The surface covered by this nanobody centered on a loop that offered exposed backbone groups and a phenylalanine ring, with hydrophobic patches and several arginines nearby. It belonged to a bacterial target, amino acid/amide ABC transporter ATP-binding protein 2 of the HAAT family.

Target sequence: MTQPVLELRRLRAGYGHRRILNDISLSVEAGEIVALLGRNGAGKSTTLLAIAGFIADVEGEILLDGRPLTGPAHQRARAGTGLVIKGRSLFGSLSVADNLRLCDLAPAALLDIFPELEPRLGVAAGQLSGGEQQMVAVARALLRRPRVVLLDELTFGLSPAMARRVVDAVVSQSRNEGIAVLAVEQHIHIAERIATHAAIVADGEVKLHLRRDELLARAHEVEAIYLGHALDV

Starting nanobody sequence: EVQLVESGGGLVQPGGSLTLSCAASGSTFPLSNAAWYRQAPGKKRELVAGIDMLRRTVYADSVKGRFTISRDNAKNSVYLQMNSLRAEDTAVYYCAVRGVGEGFSYHWGQGTLVTVSS

Predicted starting complex, target first:
Amino acid sequence: MTQPVLELRRLRAGYGHRRILNDISLSVEAGEIVALLGRNGAGKSTTLLAIAGFIADVEGEILLDGRPLTGPAHQRARAGTGLVIKGRSLFGSLSVADNLRLCDLAPAALLDIFPELEPRLGVAAGQLSGGEQQMVAVARALLRRPRVVLLDELTFGLSPAMARRVVDAVVSQSRNEGIAVLAVEQHIHIAERIATHAAIVADGEVKLHLRRDELLARAHEVEAIYLGHALDV
Amino acid sequence: EVQLVESGGGLVQPGGSLTLSCAASGSTFPLSNAAWYRQAPGKKRELVAGIDMLRRTVYADSVKGRFTISRDNAKNSVYLQMNSLRAEDTAVYYCAVRGVGEGFSYHWGQGTLVTVSS
């Protein structure tokens, strides 16, 4: 029996008494990219944070390679999770090279994914463009060779050309290294470009599962879920 | 909006200790990177210590072994334990944080003055 790399079974999560996730169930296979789609506030980022170990109030099951994934975030990272949050995650006063060394990565390894960053290795990360910072953050997560990488709006704030470059790097690394990817996205066209499957979330629940080849054809159903309309399927 | 309140500054003799606190309000998500910066009169603001979501830390060479940064994710709070204080540590200390999922920029506190003087 083939088991997924990541599996969520009726995941519930919240902050104190406020429940954000009510029922998130999905799986991600090795080398598979699953998009988690929905409006802001639907529970997408909370899903990633719950998997990564940053939410205390979690019910249901999170499985990594068929085994319960529990404990604090640093133990989950050692077990094989990677996380790229929305926004900047680098220390801006450190060089690119030193940001990589902080994570026990040789700075030259960055060039395996983004060779165009060679002239930037000695530059303070805060002096990089937002796109260059995102390239470094993504490479940092992928170079650890995680079992699963969790991406929170990978292309937010990037030019179309930079977004394409970053997406292509993630797709290539997922395919070539067998890394499972769960990517939070808001826009169907980004999911159609990168994902093999999508899970559409509203109100902390998965409302619809679609294959990539169904996304554009059934875009009206996705849009109805975003607007809160009833699903006829 | 995330708002930051620093506390714990004051006057201390050389060799003394202080604990700085920074509490973030207005966010329900954990902080991503957090840091303490300082600025002495006539000098550029400099990084003192940083801590990421996985509690990996970085320190300026001038404070290594004397200062310890820590975080409490449940309270969205960041701390700086300062030991063996020296006159050159005199500065306004600023907390800087980013919230997961709330934006791209550091949020900065108003600063707390630390004076190390006999």

All structures here, like every gain, loss or unchanged result, were computed rather than measured. Residues are numbered sequentially along each chain, without an antibody numbering scheme. Each substitution was made in the working design, meaning the best one up to that point.

The first design carried Ile51Trp in CDR2, where the isoleucine only grazed target Phe91. The substitution appeared strongly unfavorable to predicted binding and was set aside. The complex could not be modelled reliably, so contacts offered no explanation, although the bulky indole may have disturbed the nanobody's own packing.

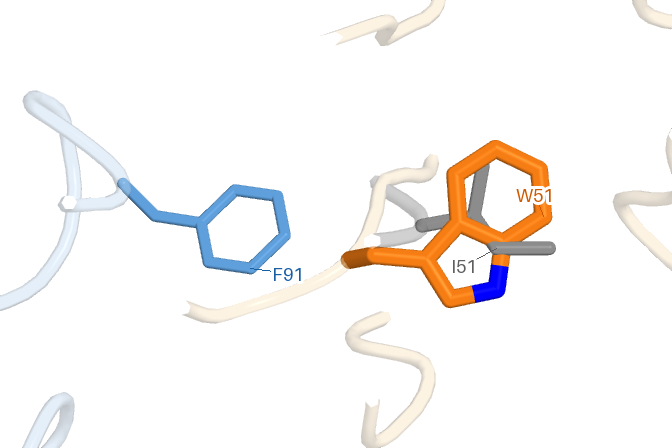
Ile51Trp is laid onto the earlier design's pose near target Phe91, with the old side chain gray, the new one orange and the target blue. In every panel, a dashed line is a polar contact in that particular model; only those that persist from model to model count as bonds in the text.

Arg55Tyr replaced a CDR2 arginine that hydrogen-bonded to target His74. On assessment, this binder was predicted to perform much like the starting design, so arginine stayed. Tyrosine only brushed His74, while binder Asn33 gained a hydrogen bond to target Ser89. The arginine's bond was probably either dispensable or compensated for.

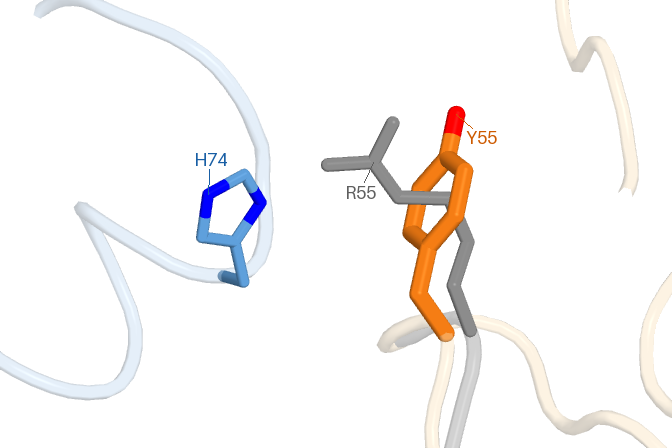
Arg55Tyr is shown beside target His74.

Arg98Gln altered a CDR3 residue that lay against target Arg88 and hydrogen-bonded to the backbone of target Arg88 and Leu90. The mutant was classed as enhancing predicted affinity and became the working design. Glutamine made only light contact with target Ser89 and Leu90, while binder Tyr37 settled against target Ser93. Since hydrogen bonds were lost, the benefit may have come from removing a positive charge beside Arg88.

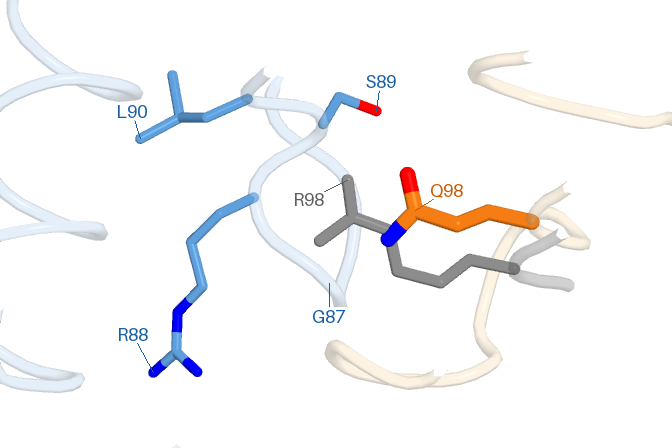
Arg98Gln is shown with target Gly87, Arg88, Ser89 and Leu90.

Phe104Leu changed a CDR3 ring that rested on target Gly126 and Gln133. With it applied, predicted binding went up sharply, and it was carried forward alongside Gln98. Leucine packed against target Arg88, Leu90 and Gln133. New hydrogen bonds also linked binder Ser32 and Asn33 to target Ser89, and binder Gln98 to the Leu90 backbone. The smaller hydrophobic side chain probably let the nanobody seat more closely on this central loop.

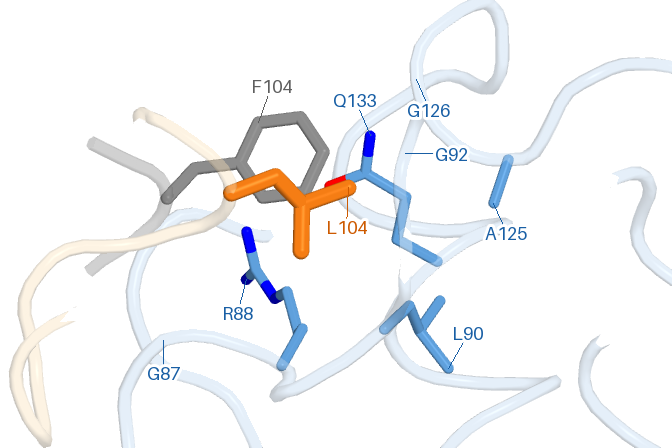
Phe104Leu is shown among target residues including Arg88, Leu90, Gly126 and Gln133.

Arg55Glu reversed the charge of a binder residue that by now only skimmed target His74. In the working design, it seemed unfavorable to modelled binding and was dropped. Glutamate found no lasting partner. Because tyrosine had been tolerated earlier, the added negative charge was a likelier cause than the loss of arginine.

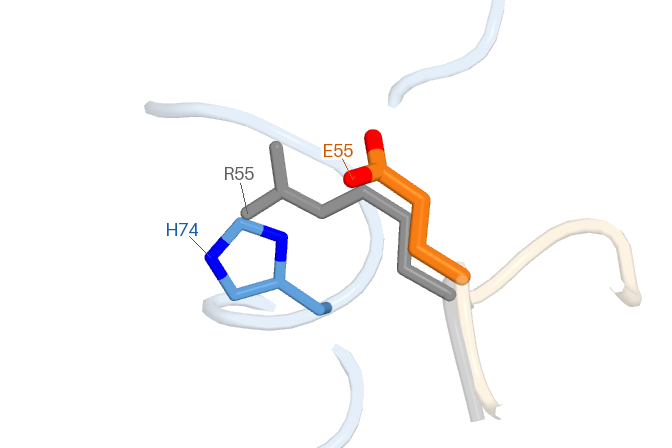
Arg55Glu is shown with target His74.

Leu54Ile reshaped a CDR2 side chain lying on target Ala73 and Ala77. This binder was predicted to underperform the working design, and leucine was retained. Isoleucine kept those contacts and added target His74, but binder Arg56 came close to target Arg140. Repulsion between the arginines, or a poorer fit of the beta-branched side chain, may have outweighed the added packing.

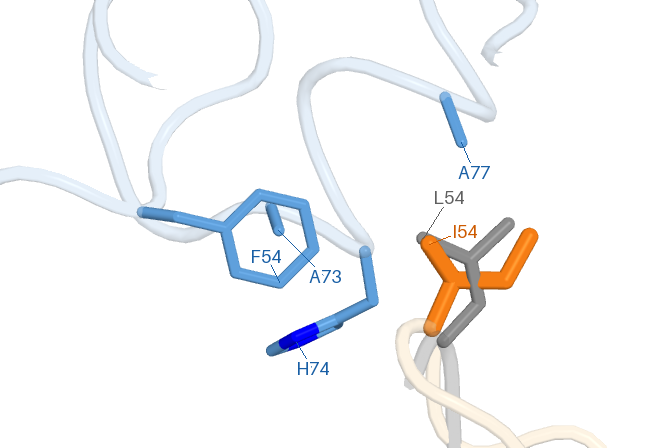
Leu54Ile is shown with target Phe54, Ala73, His74 and Ala77.

Gly50Val added a side chain where CDR2 had only marginal contact with target Phe91. The prediction classed it as strongly affinity-reducing, and it was discarded. Valine pressed against Phe91 and binder Asp52 reached target Leu102, but binder Leu47 and Val58 left target Leu94, and binder Gln98 lost its backbone bond. The extra bulk apparently displaced neighboring parts of the interface.

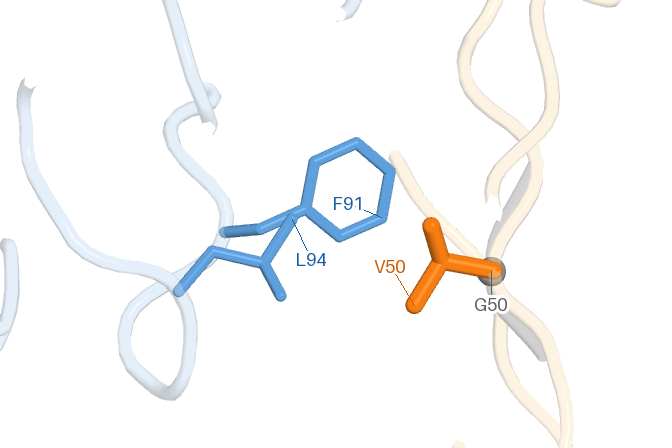
Gly50Val is shown with target Phe91 and Leu94.

Arg56Ser shortened a CDR2 residue that leaned on target Leu102 and Cys103. With this substitution, computed binding stayed about level, and the working design was unchanged. Serine still touched Leu102, binder Leu31 gained target Leu49 and Phe54, and binder Met53 gained target Leu83. Against that, binder Phe29 left target Tyr15, and binder Ser32 and Asn33 each lost a hydrogen bond to target Ser89. These shifts plausibly cancelled out.

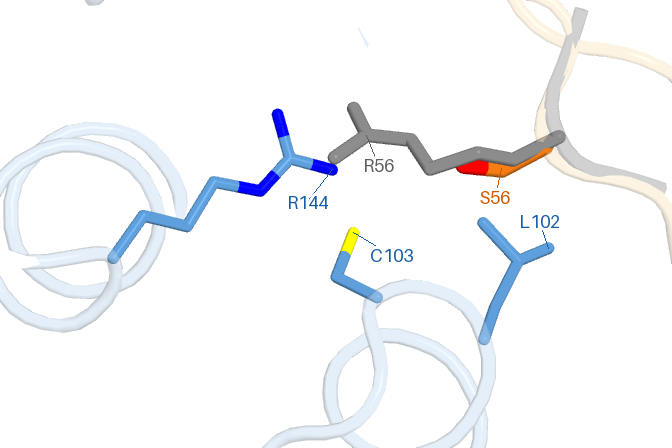
Arg56Ser is shown with target Leu102, Cys103 and Arg144.

Asn33Lys replaced a CDR1 residue that hydrogen-bonded to target Ser89 and to the Ser89 and Leu90 backbone, while resting on target Phe91. It appeared highly unfavorable to predicted binding and was not kept. No dependable binding arrangement emerged. Lysine is long and charged and cannot both donate and accept hydrogen bonds as an amide does, which probably made it a poor partner for the loop.

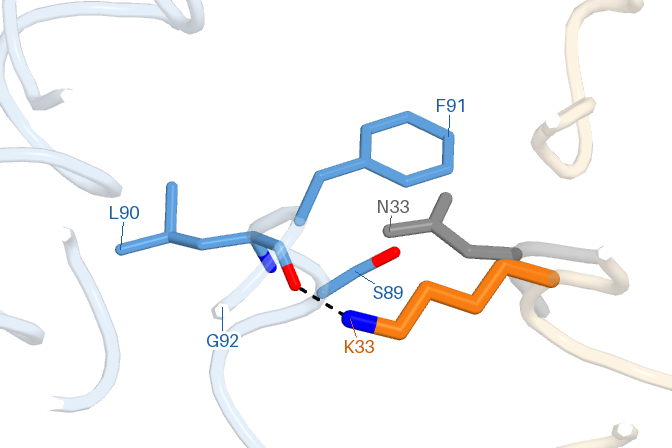
Asn33Lys is shown with target Ser89, Leu90, Phe91 and Gly92.

Ser32Phe changed the neighboring binder residue, which hydrogen-bonded to target Ser89. The design fell far short of the working design in the prediction, so serine stayed. The ring reached target Leu49, Phe54 and Ile85, and binder Leu54 gained target His74. However, binder Met53 lost Ile85, and binder Asn33 and Gln98 lost their bonds to the target Leu90 backbone. Filling the hydrophobic patch from here seemed to lever the nanobody away from the loop.

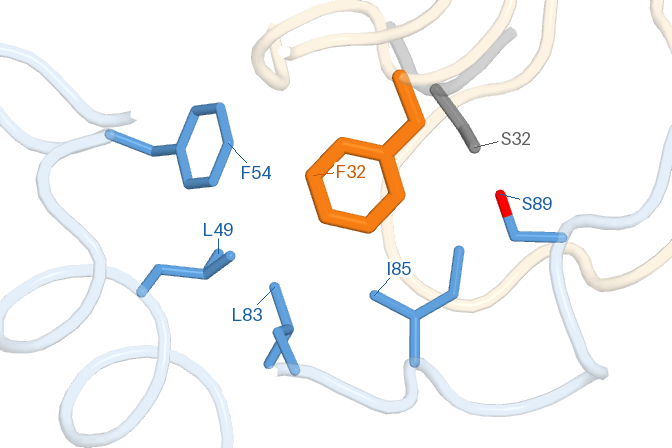
Ser32Phe is shown with target Leu49, Phe54, Leu83, Ile85 and Ser89.

Gly103Thr altered a CDR3 glycine in faint contact with target Gly87. It was classed as greatly reducing computed affinity and was left behind. Threonine made no consistent contact. Although binder Val100 gained target Leu49, binder Ser32, Gln98 and Gly101 lost their hydrogen bonds to the central loop. Glycine may have permitted a CDR3 backbone shape that threonine could not easily adopt.

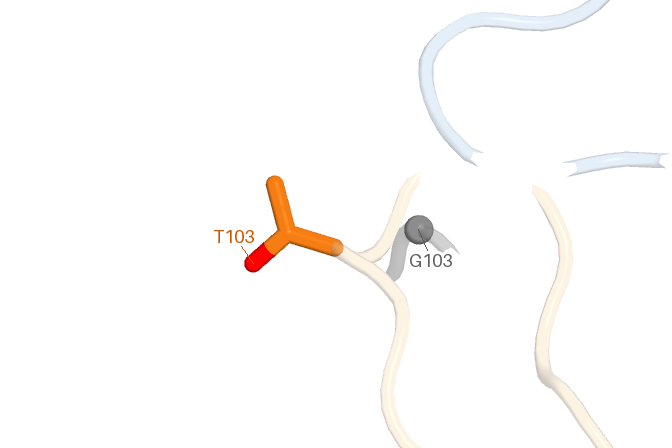
Gly103Thr is shown with the old binder laid onto the new pose and no target residue near enough to draw.

Asn33Tyr put an aromatic ring in place of the CDR1 amide that hydrogen-bonded to target Ser89 and Leu90 and lay against target Phe91. With it applied, predicted binding went down steeply, and asparagine remained. As with lysine, the model gave no trustworthy complex to inspect. Tyrosine was probably too large to fit so close to the target backbone.

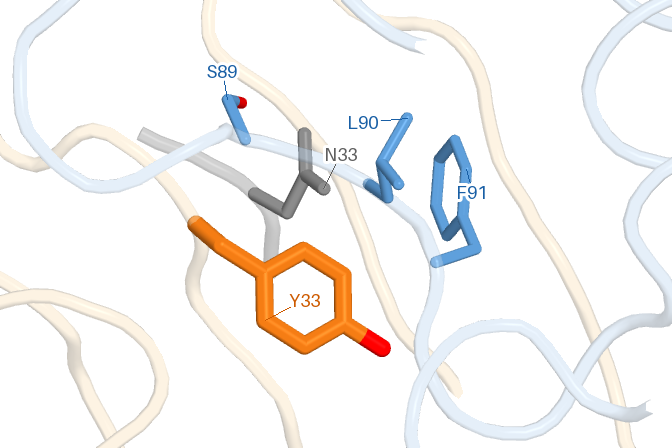
Asn33Tyr is shown with target Ser89, Leu90 and Phe91.

Gly101Gln changed a CDR3 glycine whose backbone hydrogen-bonded to that of target Lys86. The substitution seemed favorable to predicted binding, and it joined Gln98 and Leu104 in the working design. Glutamine hydrogen-bonded to target Ser45 instead, binder Val100 gained a backbone bond with target Gly87, and binder Asn33 packed against target Ser89. The flexible amide apparently reached a new partner while CDR3 stayed paired with the loop.

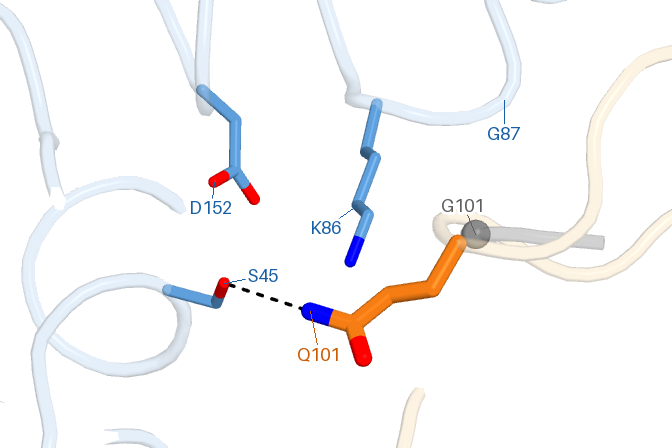
Gly101Gln is shown with target Ser45, Lys86, Gly87 and Asp152.

Phe29Val replaced a CDR1 ring that spanned target Tyr15, Ser45 and Leu49. This binder was expected to underperform the working design, so phenylalanine was kept. Valine retained only a glancing contact with Tyr15, and was presumably too short to cover the same surface.

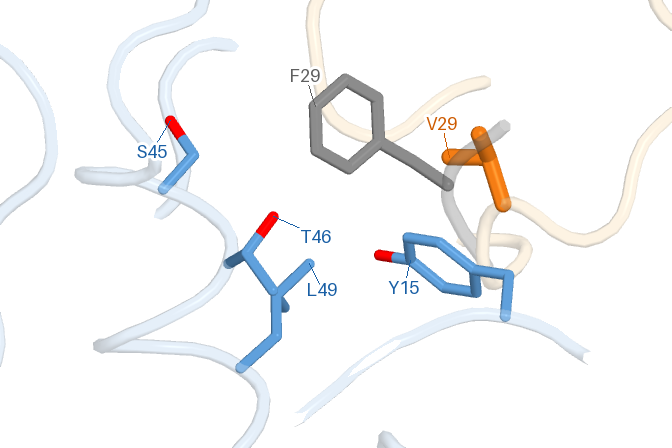
Phe29Val is shown with target Tyr15, Ser45, Thr46 and Leu49.

Asn33Leu placed a nonpolar side chain of similar size where the binder's asparagine now hydrogen-bonded to the target Ser89 backbone and packed against Ser89 and Phe91. The mutant was classed as strongly reducing predicted affinity and was discarded. Leucine nestled against target Ser89, Leu90 and Phe91, but the hydrogen bond was gone, as was that from binder Gln98 to Leu90. Together with lysine and tyrosine, this suggested that the site needed both compactness and hydrogen bonding.

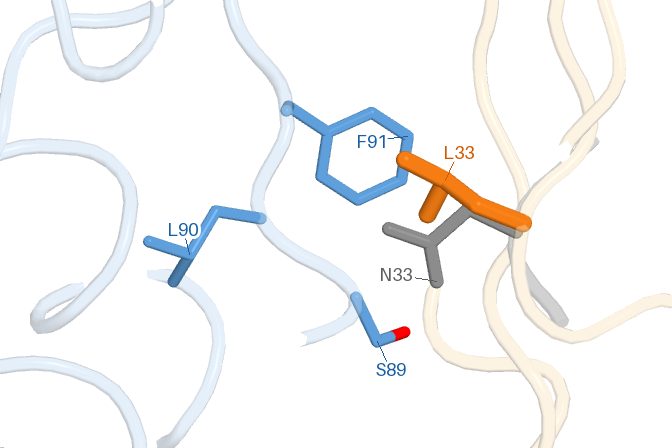
Asn33Leu is shown with target Ser89, Leu90 and Phe91.

Thr28Asn altered a CDR1 residue resting on target Tyr15. With this substitution, modelled binding went down, and threonine stayed. Asparagine held no persistent contact. Binder Leu31 gained target Leu49 and Phe54, and binder Arg55 settled on target His74, but binder Phe29, Asn33 and Val100 lost their packing against target Leu49, Ser89 and Ile85, respectively. Threonine's methyl group may have suited the tyrosine ring and helped position CDR1.

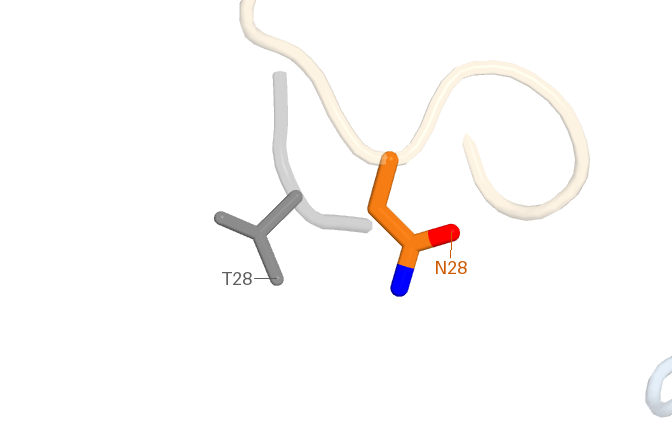
Thr28Asn is shown with the old binder laid onto the new pose and no target residue within drawing range.

Asp52Ile exchanged a CDR2 carboxylate lying against target Phe91 and Leu102 for a branched hydrocarbon. It appeared very unfavorable to computed binding and was not adopted. The modelled complex was too uncertain for contacts to explain why. Despite its hydrophobic neighbors, aspartate may have helped shape the CDR2 turn, or isoleucine may have crowded Phe91.

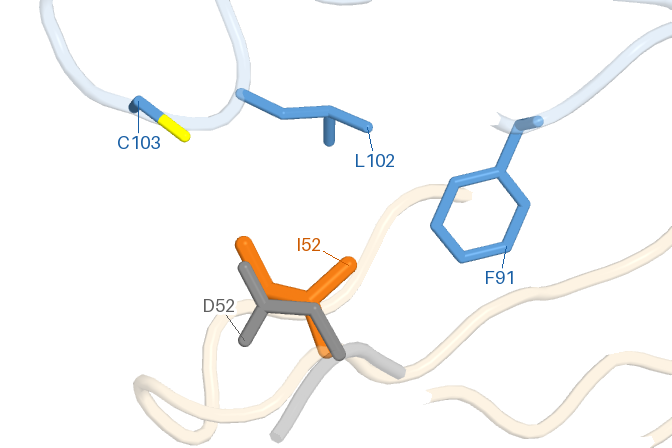
Asp52Ile is shown with target Phe91, Leu102 and Cys103.

The best design overall combined Arg98Gln, Gly101Gln and Phe104Leu. It was predicted to bind far better than the starting nanobody, and its interface was modelled with confidence.

Final nanobody sequence: EVQLVESGGGLVQPGGSLTLSCAASGSTFPLSNAAWYRQAPGKKRELVAGIDMLRRTVYADSVKGRFTISRDNAKNSVYLQMNSLRAEDTAVYYCAVQGVQEGLSYHWGQGTLVTVSS

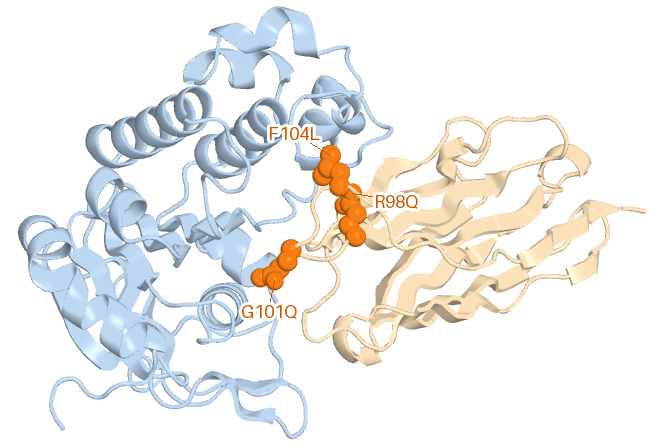
The final complex is shown with the target pale blue, the binder pale orange and the Arg98Gln, Gly101Gln and Phe104Leu side chains as orange spheres.

The predictions favored a binder that sat closely on the target's central loop and hydrogen-bonded to its backbone. That meant a compact amide at binder position 33, neutral glutamine rather than arginine at 98, and backbone pairing through Val100. They also favored leucine over phenylalanine at binder position 104, against target Leu90, Ala125 and Gln133, and a glutamine at 101 able to reach target Ser45.

Around this core, the favored design relied largely on packing. Binder Thr28 and the large ring of Phe29 covered target Tyr15, binder Pro30 and Met53 met target Phe54, binder Leu54 lay on target Ala73 and Ala77, and binder Leu47 and Val58 touched target Leu94. Binder Tyr37 added a hydrogen bond to target Ser93. Binder positions 55 and 56 were more forgiving, accepting tyrosine and serine respectively.

On the binder, the predictions disfavored added bulk at Ser32, Gly50, Ile51 and Gly103, every replacement tried for Asn33, isoleucine at 52 or 54, glutamate at 55, asparagine at 28 and valine at 29. New hydrophobic contacts did not improve predicted binding when they came at the cost of hydrogen bonds to the central loop.